The target is a YceI-like protein, from a family known for binding lipids and polyisoprenoids. The site on it is made mostly of loops and a helical stretch, with a small contribution from a strand, and the binder is a nanobody.

Target sequence: MTVRKLTLMAGIVSGMGLSLGHANPAAAQAYKVDTVHSATVFRVKHMNTSYTYGRFNDITGQFALDEKDAKNSHLDIVVKTESIDTANANRDKHLKGTDFFNAVQYPTISFKSKSVTKSGADTFKVHGDLTLHGVTNPLALTVTRTGAGKDMKGKPVAGFETEFAIKRSDYKMNKMLEGIGDDVKIIVSVEGGQ

Starting nanobody: QLQLQESGPGLVKPSETLSLTCTVSGGSVSGIFVKWGWIRQPPGKGLEWIGDIFDNGSTNYNPSLENRVTISVDTSKNQFSLKLSSVTAADTAVYYCARTEFSGRLEPLKEVRGQGTLVTVSS

Predicted complex (target, then binder):
């Protein structure tokens, strides 16, 4: 008689606890990148003397940063190569040509995440692939959630930022290496909405 | 004063390799913001870019020709060269070598071009 009552109580507690923990593993809705409120900025050393800054004006894609279960997170970011802007139209034309980005043949730069882990209260470690100049290489990023809120219509907005470096020679962008540095620092700031 | 001079055979048989050399004088083939190119003008047609090379050997080729084109540089001889394989009558043209200089801001400056050499593809 007593054993039947203990078995029922144990079964009820186990069943209730498990179902609450995994109710919706795909519930994190993606944010769509807001091109107007997002930025991709880069810098490269000129003549081993100073840094030249530029940006790509057309950044799109989607992301989700799941604070409760980081493995449900993803980043899928696309930049149009022809949107490069160094505040010099003749330089930008050269950068879009065959010596550098070759925007006709390689119209996009993209990052696609493969795995995401939480590394701090507002930070995530993101492993994925960067495709640039037709070359795909693995890239590990530290991504910082920069904020969350609502837009003027009450819809969710969220932001993140990441800073990383590449060697442009790893992407077969090898021209003029003695005058234009190989190391490129990149900052991506994203705002997105639902 | 910088000068470029094309040299090589003026007559090439179909299916053979067209080979030209550009000799640079009054300046160096080596340079950070300089590239060396080959262009051609078929009879009665506009200029066609073939490809270019930097002094470190890095090349760009016209996609329509890239499987037949090799451009190389010899910094010790102050020369660069063109090889175009498997030629046909359509490859008959005046061939020019050229120097393109860029400013430190990567803006294109004045092109310097050789006088050109006629190459006829004929049996």
């Amino acid at each position: 008689m007593t054993v039947r009552k203990l078995t029922l109580m144990a079964g009820i507690v186990s069943g209730m606890g498990l179902s609450l923990g995994h109710a919706n593993p795909a519930a994190a809705q993606a944010y769509k990148v807001d091109t107007v409120h997002s930025a991709t900025v880069f810098r490269v050393k000129h003549m081993n003397t100073s840094y030249t800054y530029g940006r790509f004006n057309d950044i799109t894609g989607q992301f989700a940063l799941d604070e409760k279960d980081a493995k449900n997170s993803h980043l899928d970011i696309v930049v149009k190569t022809e949107s490069i802007d160094t505040a010099n139209a003749n330089r930008d034309k050269h950068l879009k040509g065959t010596d550098f980005f070759n925007a006709v043949q390689y119209p996009t730069i993209s990052f696609k995440s493969k795995s995401v882990t939480k590394s701090g209260a507002d930070t995530f470690k993101v492993h994925g692939d960067l495709t640039l100049h037709g070359v795909t290489n693995p890239l590990a990023l530290t991504v910082t959630r920069t904020g969350a809120g609502k837009d003027m219509k009450g819809k969710p907005v969220a932001g993140f930022e990441t800073e990383f470096a590449i060697k442009r020679s790893d992407y077969k962008m090898n021209k003029m290496l003695e005058g234009i540095g190989d190391d490129v620092k990149i900052i991506v700031s994203v705002e997105g909405g639902q | 004063q910088l000068q470029l001079q094309e040299s090589g055979p003026g007559l090439v048989k179909p299916s053979e390799t067209l080979s030209l050399t550009c000799t640079v004088s009054g300046g160096s083939v080596s340079g950070i913001f300089v590239k060396w190119g080959w262009i051609r003008q078929p009879p009665g047609k506009g200029l066609e870019w073939i490809g270019d090379i930097f002094d470190n050997g890095s090349t760009n080729y016209n996609p329509s020709l890239e499987n037949r084109v090799t451009i190389s540089v010899d910094t010790s001889k102050n020369q660069f060269s063109l090889k175009l394989s498997s030629v046909t009558a359509a490859d008959t043209a005046v061939y020019y070598c050229a120097r393109t200089e860029f400013s430190g801001r990567l803006e294109p400056l004045k092109e310097v071009r050789g006088q050109g050499t006629l190459v006829t593809v004929s049996s």

Residues are numbered sequentially along each chain, not by an antibody scheme. The target's site comprises H46 on the strand, helical residues N90, R91, H94 and L95, and loop residues M47, N88, T98 to F100, N174 to M176 and E178 to I180. All structures and effects on binding here are a model's predictions, plausible but not measured.

## Step 1: D55Y

Binder D55, in CDR2, has no steady contact with the target. What does D55Y do?

It comes out behind in the prediction, and the starting design remains the running best. The model cannot place this variant with confidence, so no contacts explain the result.

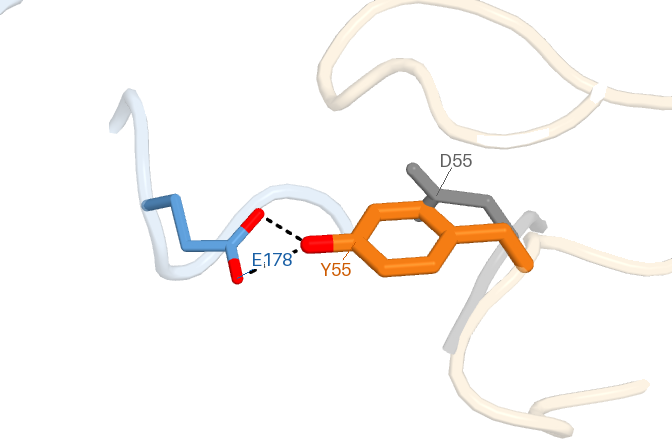
D55Y is shown with target E178, with the old side chain in gray, the new one in orange and the target's residues in blue. Each close-up shows one of several predicted models, with close polar atoms joined by dashes; some don't hold up in repeat predictions, and the text doesn't count them.

## Step 2: G104D

In CDR3, G104 hydrogen-bonds through its backbone to target H46. How does G104D fare?

The variant is predicted to bind much more tightly and becomes the running best. D104 keeps the backbone bond and also rests against H46. That added contact probably helps, and replacing a flexible glycine may steady the loop.

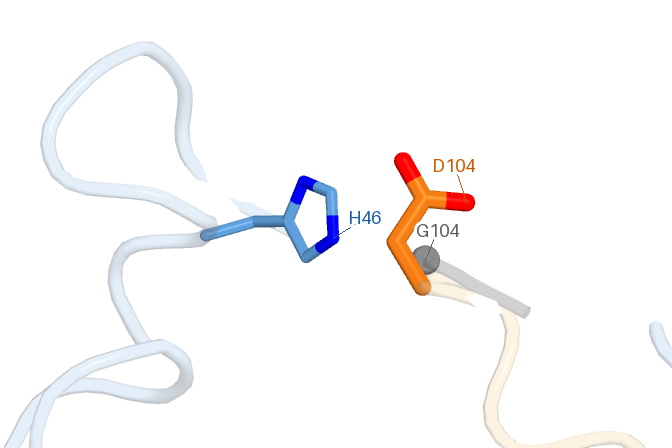
G104D is shown with target H46.

## Step 3: R105N

The next binder residue, R105, only grazes target N88 and R91. What follows from R105N?

This mutation is expected to enhance affinity and is carried forward. N105 lies against target R91 and hydrogen-bonds to it. A short, neutral amide plausibly suits that arginine better than another positive charge does.

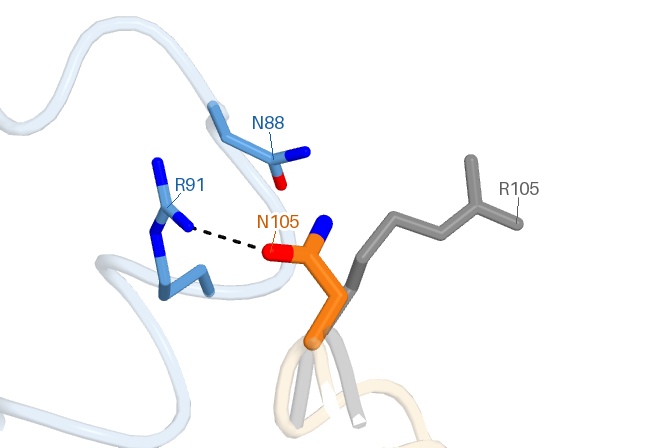
R105N is shown with target N88 and R91.

## Step 4: F54Y

F54, in CDR2, sits against target D99, K175 and M176. Does adding a hydroxyl with F54Y matter?

Predicted binding is about the same, so F54 stays. The tyrosine keeps those contacts and hydrogen-bonds to D99, but binder K35 no longer packs against D99. The gain and loss may cancel.

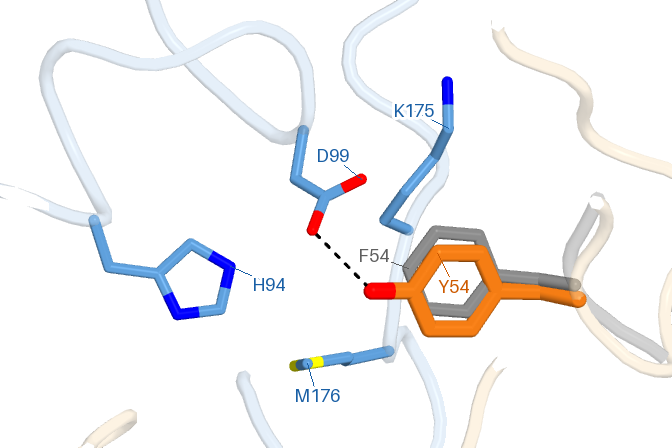
F54Y is shown with target H94, D99, K175 and M176.

## Step 5: I32R

In CDR1, I32 leans on target E178. What is the effect of I32R?

It is predicted to weaken binding and is dropped. R32 touches target M47 as well as E178, but forms no salt bridge. The arginine may pay for being held at the interface without gaining a charge pair in return.

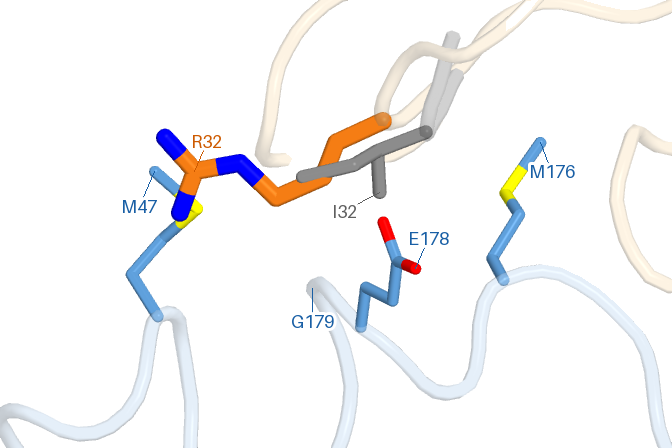
I32R is shown with target M47, M176, E178 and G179.

## Step 6: I32Y

I32Y replaces the same isoleucine beside target E178 with an aromatic residue. How does it compare with the running best?

The tyrosine comes out behind in the prediction, and I32 stays. Y32 touches target M47 and E178, while binder D55 ends up near the like charge of E178 and binder N105 loses its packing against target R91. With both substitutions, reaching M47 seems not to make up for a larger, more polar side chain.

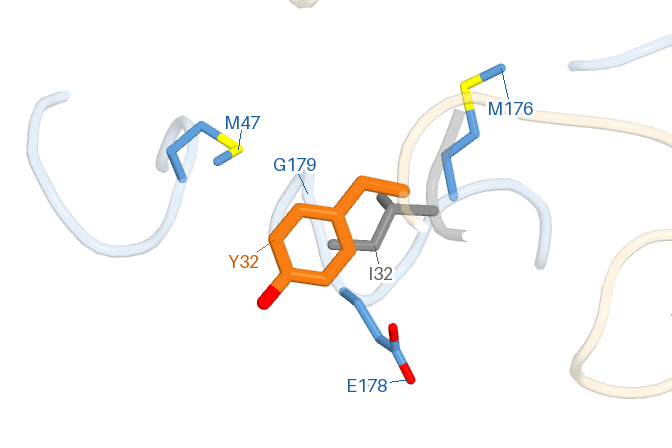
I32Y is shown with target M47, M176, E178 and G179.

## Step 7: F54E

The ring of binder F54 contacts target D99, K175 and M176. What happens when F54E puts an acid there?

The mutation is predicted to destabilize the complex and is not kept. E54 still touches K175 and M176 and bonds to the M176 backbone, but leaves D99. Around target K175, binder D52 gains a salt bridge and binder S58 trades its side-chain contacts for a backbone bond. Losing the ring and adding negative charge near D99 probably outweigh the new polar links.

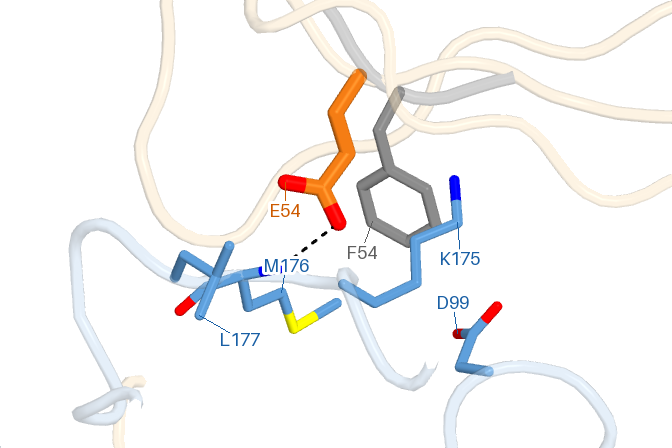
F54E is shown with target D99, K175, M176 and L177.

## Step 8: S58M and F102W

S58, in CDR2, touches and hydrogen-bonds to target K175, while F102, in CDR3, rests on target H94 and M176. What do S58M and F102W do together?

The pair is expected to reduce affinity, so neither is retained. M58 lies against target N174 and K175 without the serine's bond, and W102 keeps the ring contacts while adding a hydrogen bond to H94. Elsewhere, the backbone bond from binder T59 to K175 disappears, as does the bond from binder N56 to the N174 backbone. The extra bulk may shift the fit, but neither mutation can be blamed alone.

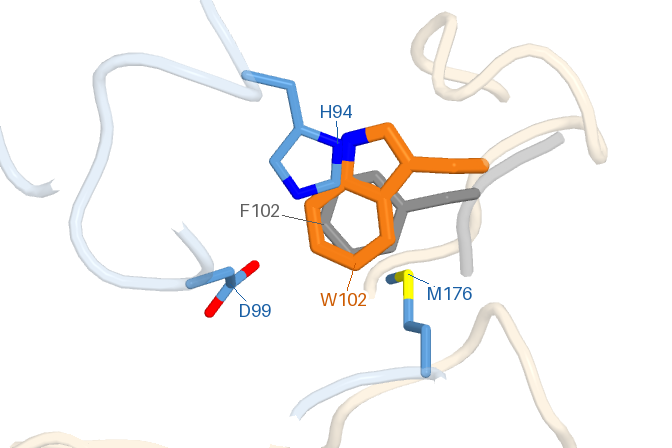
F102W is shown with target H94, D99 and M176.

## Step 9: L106Y

L106, in CDR3, nestles among target R91, H94, L95, F100, M176 and I180, and its backbone bonds to H94. How does this pocket respond to L106Y?

The variant is predicted to bind far more weakly, and leucine stays. Y106 keeps only the contact with R91, and binder D104 loses its hold on target H46. The largely hydrophobic pocket appears too tight for tyrosine, which may push the neighboring loop out of place.

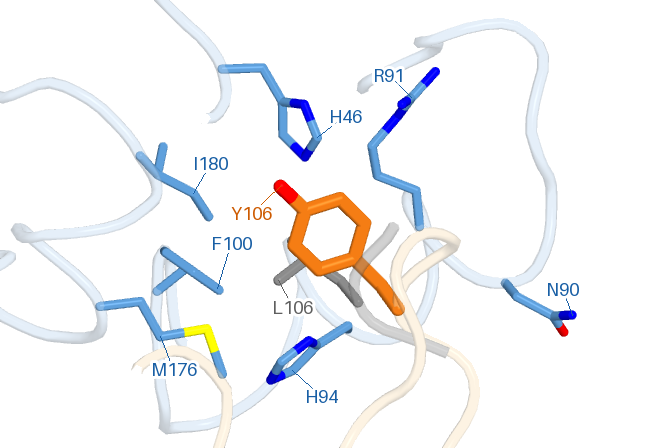
L106Y is shown with target H46, N90, R91, H94, F100, M176 and I180.

## Step 10: S58E

Binder S58 touches target K175 and hydrogen-bonds to it. What does S58E do beside this lysine?

It leaves predicted affinity essentially unchanged and is not adopted. E58 lies along target N174 and K175 without a salt bridge, and both the serine's bond and that from binder N56 to N174 are lost. Broader contact may just offset those losses.

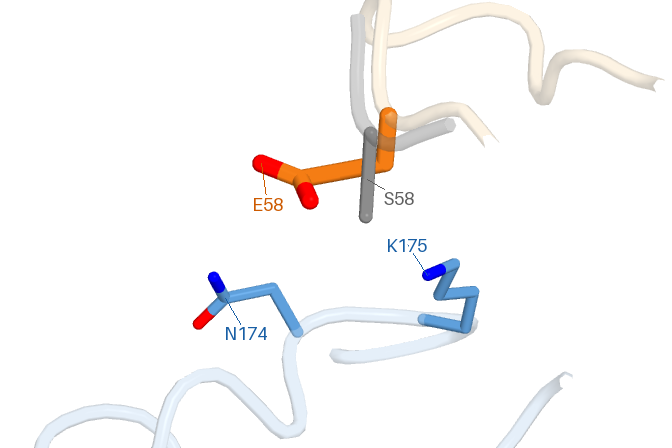
S58E is shown with target N174 and K175.

## Step 11: N60H

N60, in CDR2, touches target T98 and hydrogen-bonds to target D99 and K175. What comes of N60H?

It is predicted to destabilize the complex greatly, so N60 remains. H60 touches T98 but makes neither bond. Binder T59 also loses its backbone bond to K175, and binder L106 its packing against target H94. The ring probably cannot reproduce the amide's donor and acceptor geometry.

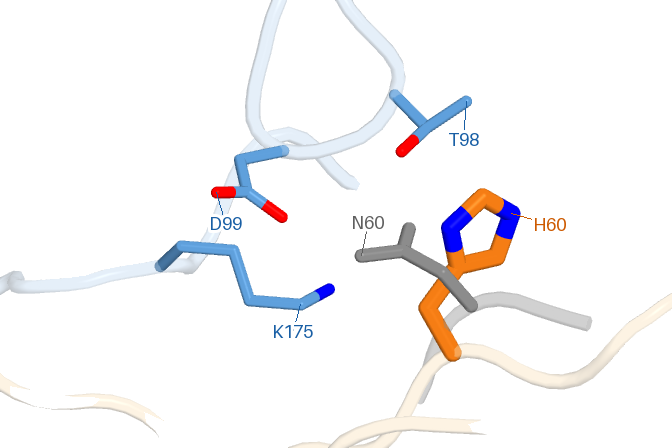
N60H is shown with target T98, D99 and K175.

## Step 12: N60L and N105Q

Binder N60 bonds to target D99 and K175 beside T98, and binder N105 bonds to and rests on target R91. How do N60L and N105Q fare as a pair?

Together they are predicted to weaken binding, and the running best is unchanged. L60 retains only the T98 contact, while Q105 keeps the bond to R91 without the packing. Binder S58 and T59 also lose their bonds to K175. The broken polar network is a likely cause, as with N60H, though the two mutations are not separated here.

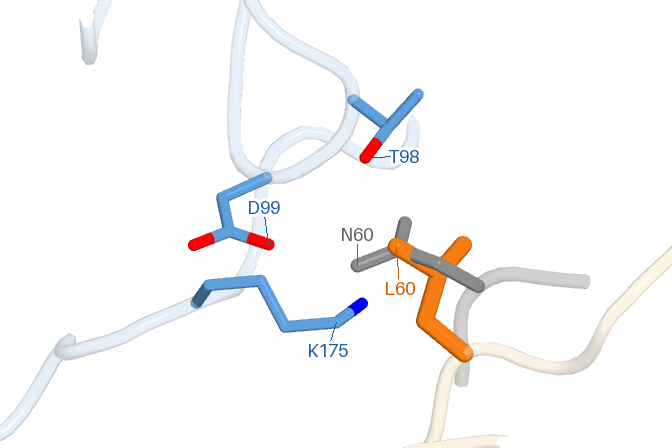
N60L is shown with target T98, D99 and K175.

## Step 13: S58L and T100I

Binder S58 touches and bonds to target K175, whereas binder T100, in CDR3, has no steady target contact. What do S58L and T100I bring?

The pair is predicted to stabilize the complex, and both join the running best. L58 lies against target N174 and K175, and I100 still has no steady target contact. Binder E107 gains packing with target N88 and a bond to N90, although binder N56 and L106 lose contacts with target N174 and M176, respectively. Leucine's fit, an indirect effect of I100 on CDR3, or both could be responsible.

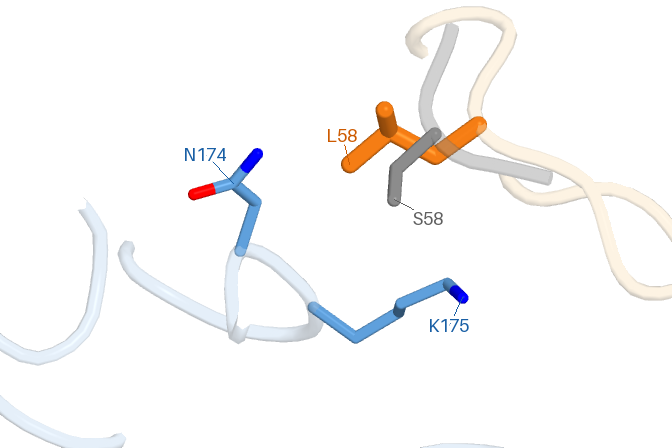
S58L is shown with target N174 and K175.

## Step 14: L58I

Binder L58 now rests on target N174 and K175. Does switching to its isomer with L58I make a difference?

The change is expected to reduce affinity sharply and is discarded. I58 touches the same residues, but binder T59 loses its backbone bond to K175, and binder E107 loses its packing with target N88 and its bond to N90. Isoleucine branches at the beta carbon, which may crowd the backbone here.

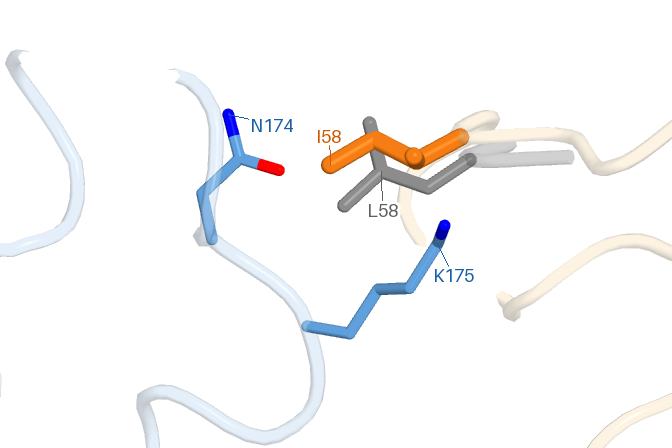
L58I is shown with target N174 and K175.

## Step 15: L58V

L58V shortens the binder side chain that meets target N174 and K175. What is the result?

Valine comes out far behind in the prediction, so L58 stays. It keeps both neighbors, yet the same T59 and E107 contacts vanish as with isoleucine. Because the smaller serine is tolerated in earlier designs, beta branching is a likelier cause than size alone.

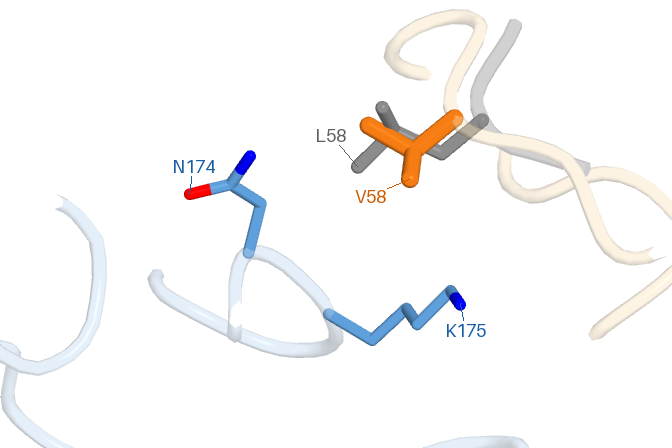
L58V is shown with target N174 and K175.

## Step 16: E107R

E107, in CDR3, touches and hydrogen-bonds to target N88 and N90. What does reversing its charge with E107R do?

The mutation is predicted to weaken binding severely and is not kept. No reliable placement emerges, so any explanation is tentative: arginine may lose the asparagine bonds and be repelled by nearby target R91.

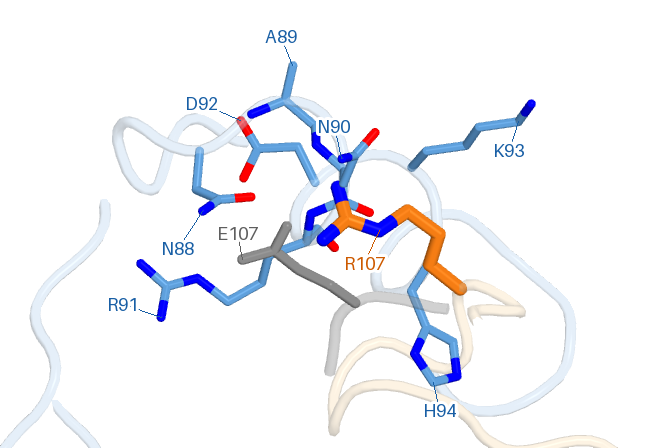
E107R, laid onto the earlier design's pose, is shown with target residues N88 through H94.

## The resulting design

The best design overall carries G104D, R105N, S58L and T100I. It is predicted to bind much more tightly than the start, with a confidently modelled interface.

Final nanobody: QLQLQESGPGLVKPSETLSLTCTVSGGSVSGIFVKWGWIRQPPGKGLEWIGDIFDNGLTNYNPSLENRVTISVDTSKNQFSLKLSSVTAADTAVYYCARIEFSDNLEPLKEVRGQGTLVTVSS

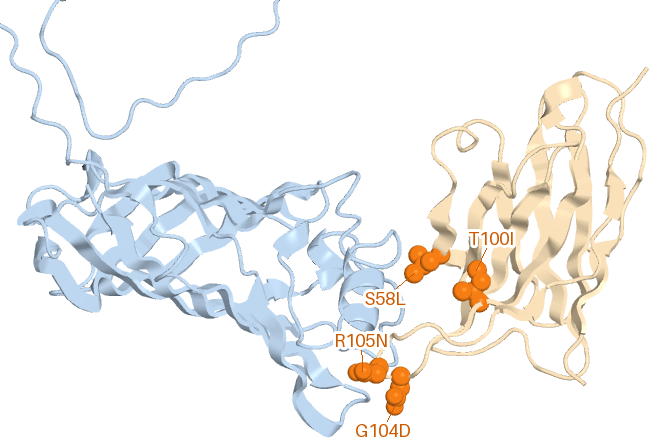
The final complex is shown with the target in pale blue, the binder in pale orange and the side chains that differ from the start as orange spheres.

## What this target wants

In CDR3, the predictions favor aspartate at 104 against target H46, asparagine at 105 beside target R91, leucine at 106 in the hydrophobic pocket and glutamate at 107 facing target N88 and N90. Binder F33 and F102 provide aromatic contacts around target M176, and isoleucine is preferred at 32.

In CDR2, they favor an aromatic ring at 54, asparagine at 60 to bridge target D99 and K175, and leucine at 58, whose gain is seen only alongside binder I100. Every variant that loses the backbone bond from binder T59 to K175 is predicted to bind more weakly.

The predictions argue against beta branching at binder position 58, an acid at 54, giving up the amide at 60, large polar residues at 32, tyrosine at 106 and arginine at 107.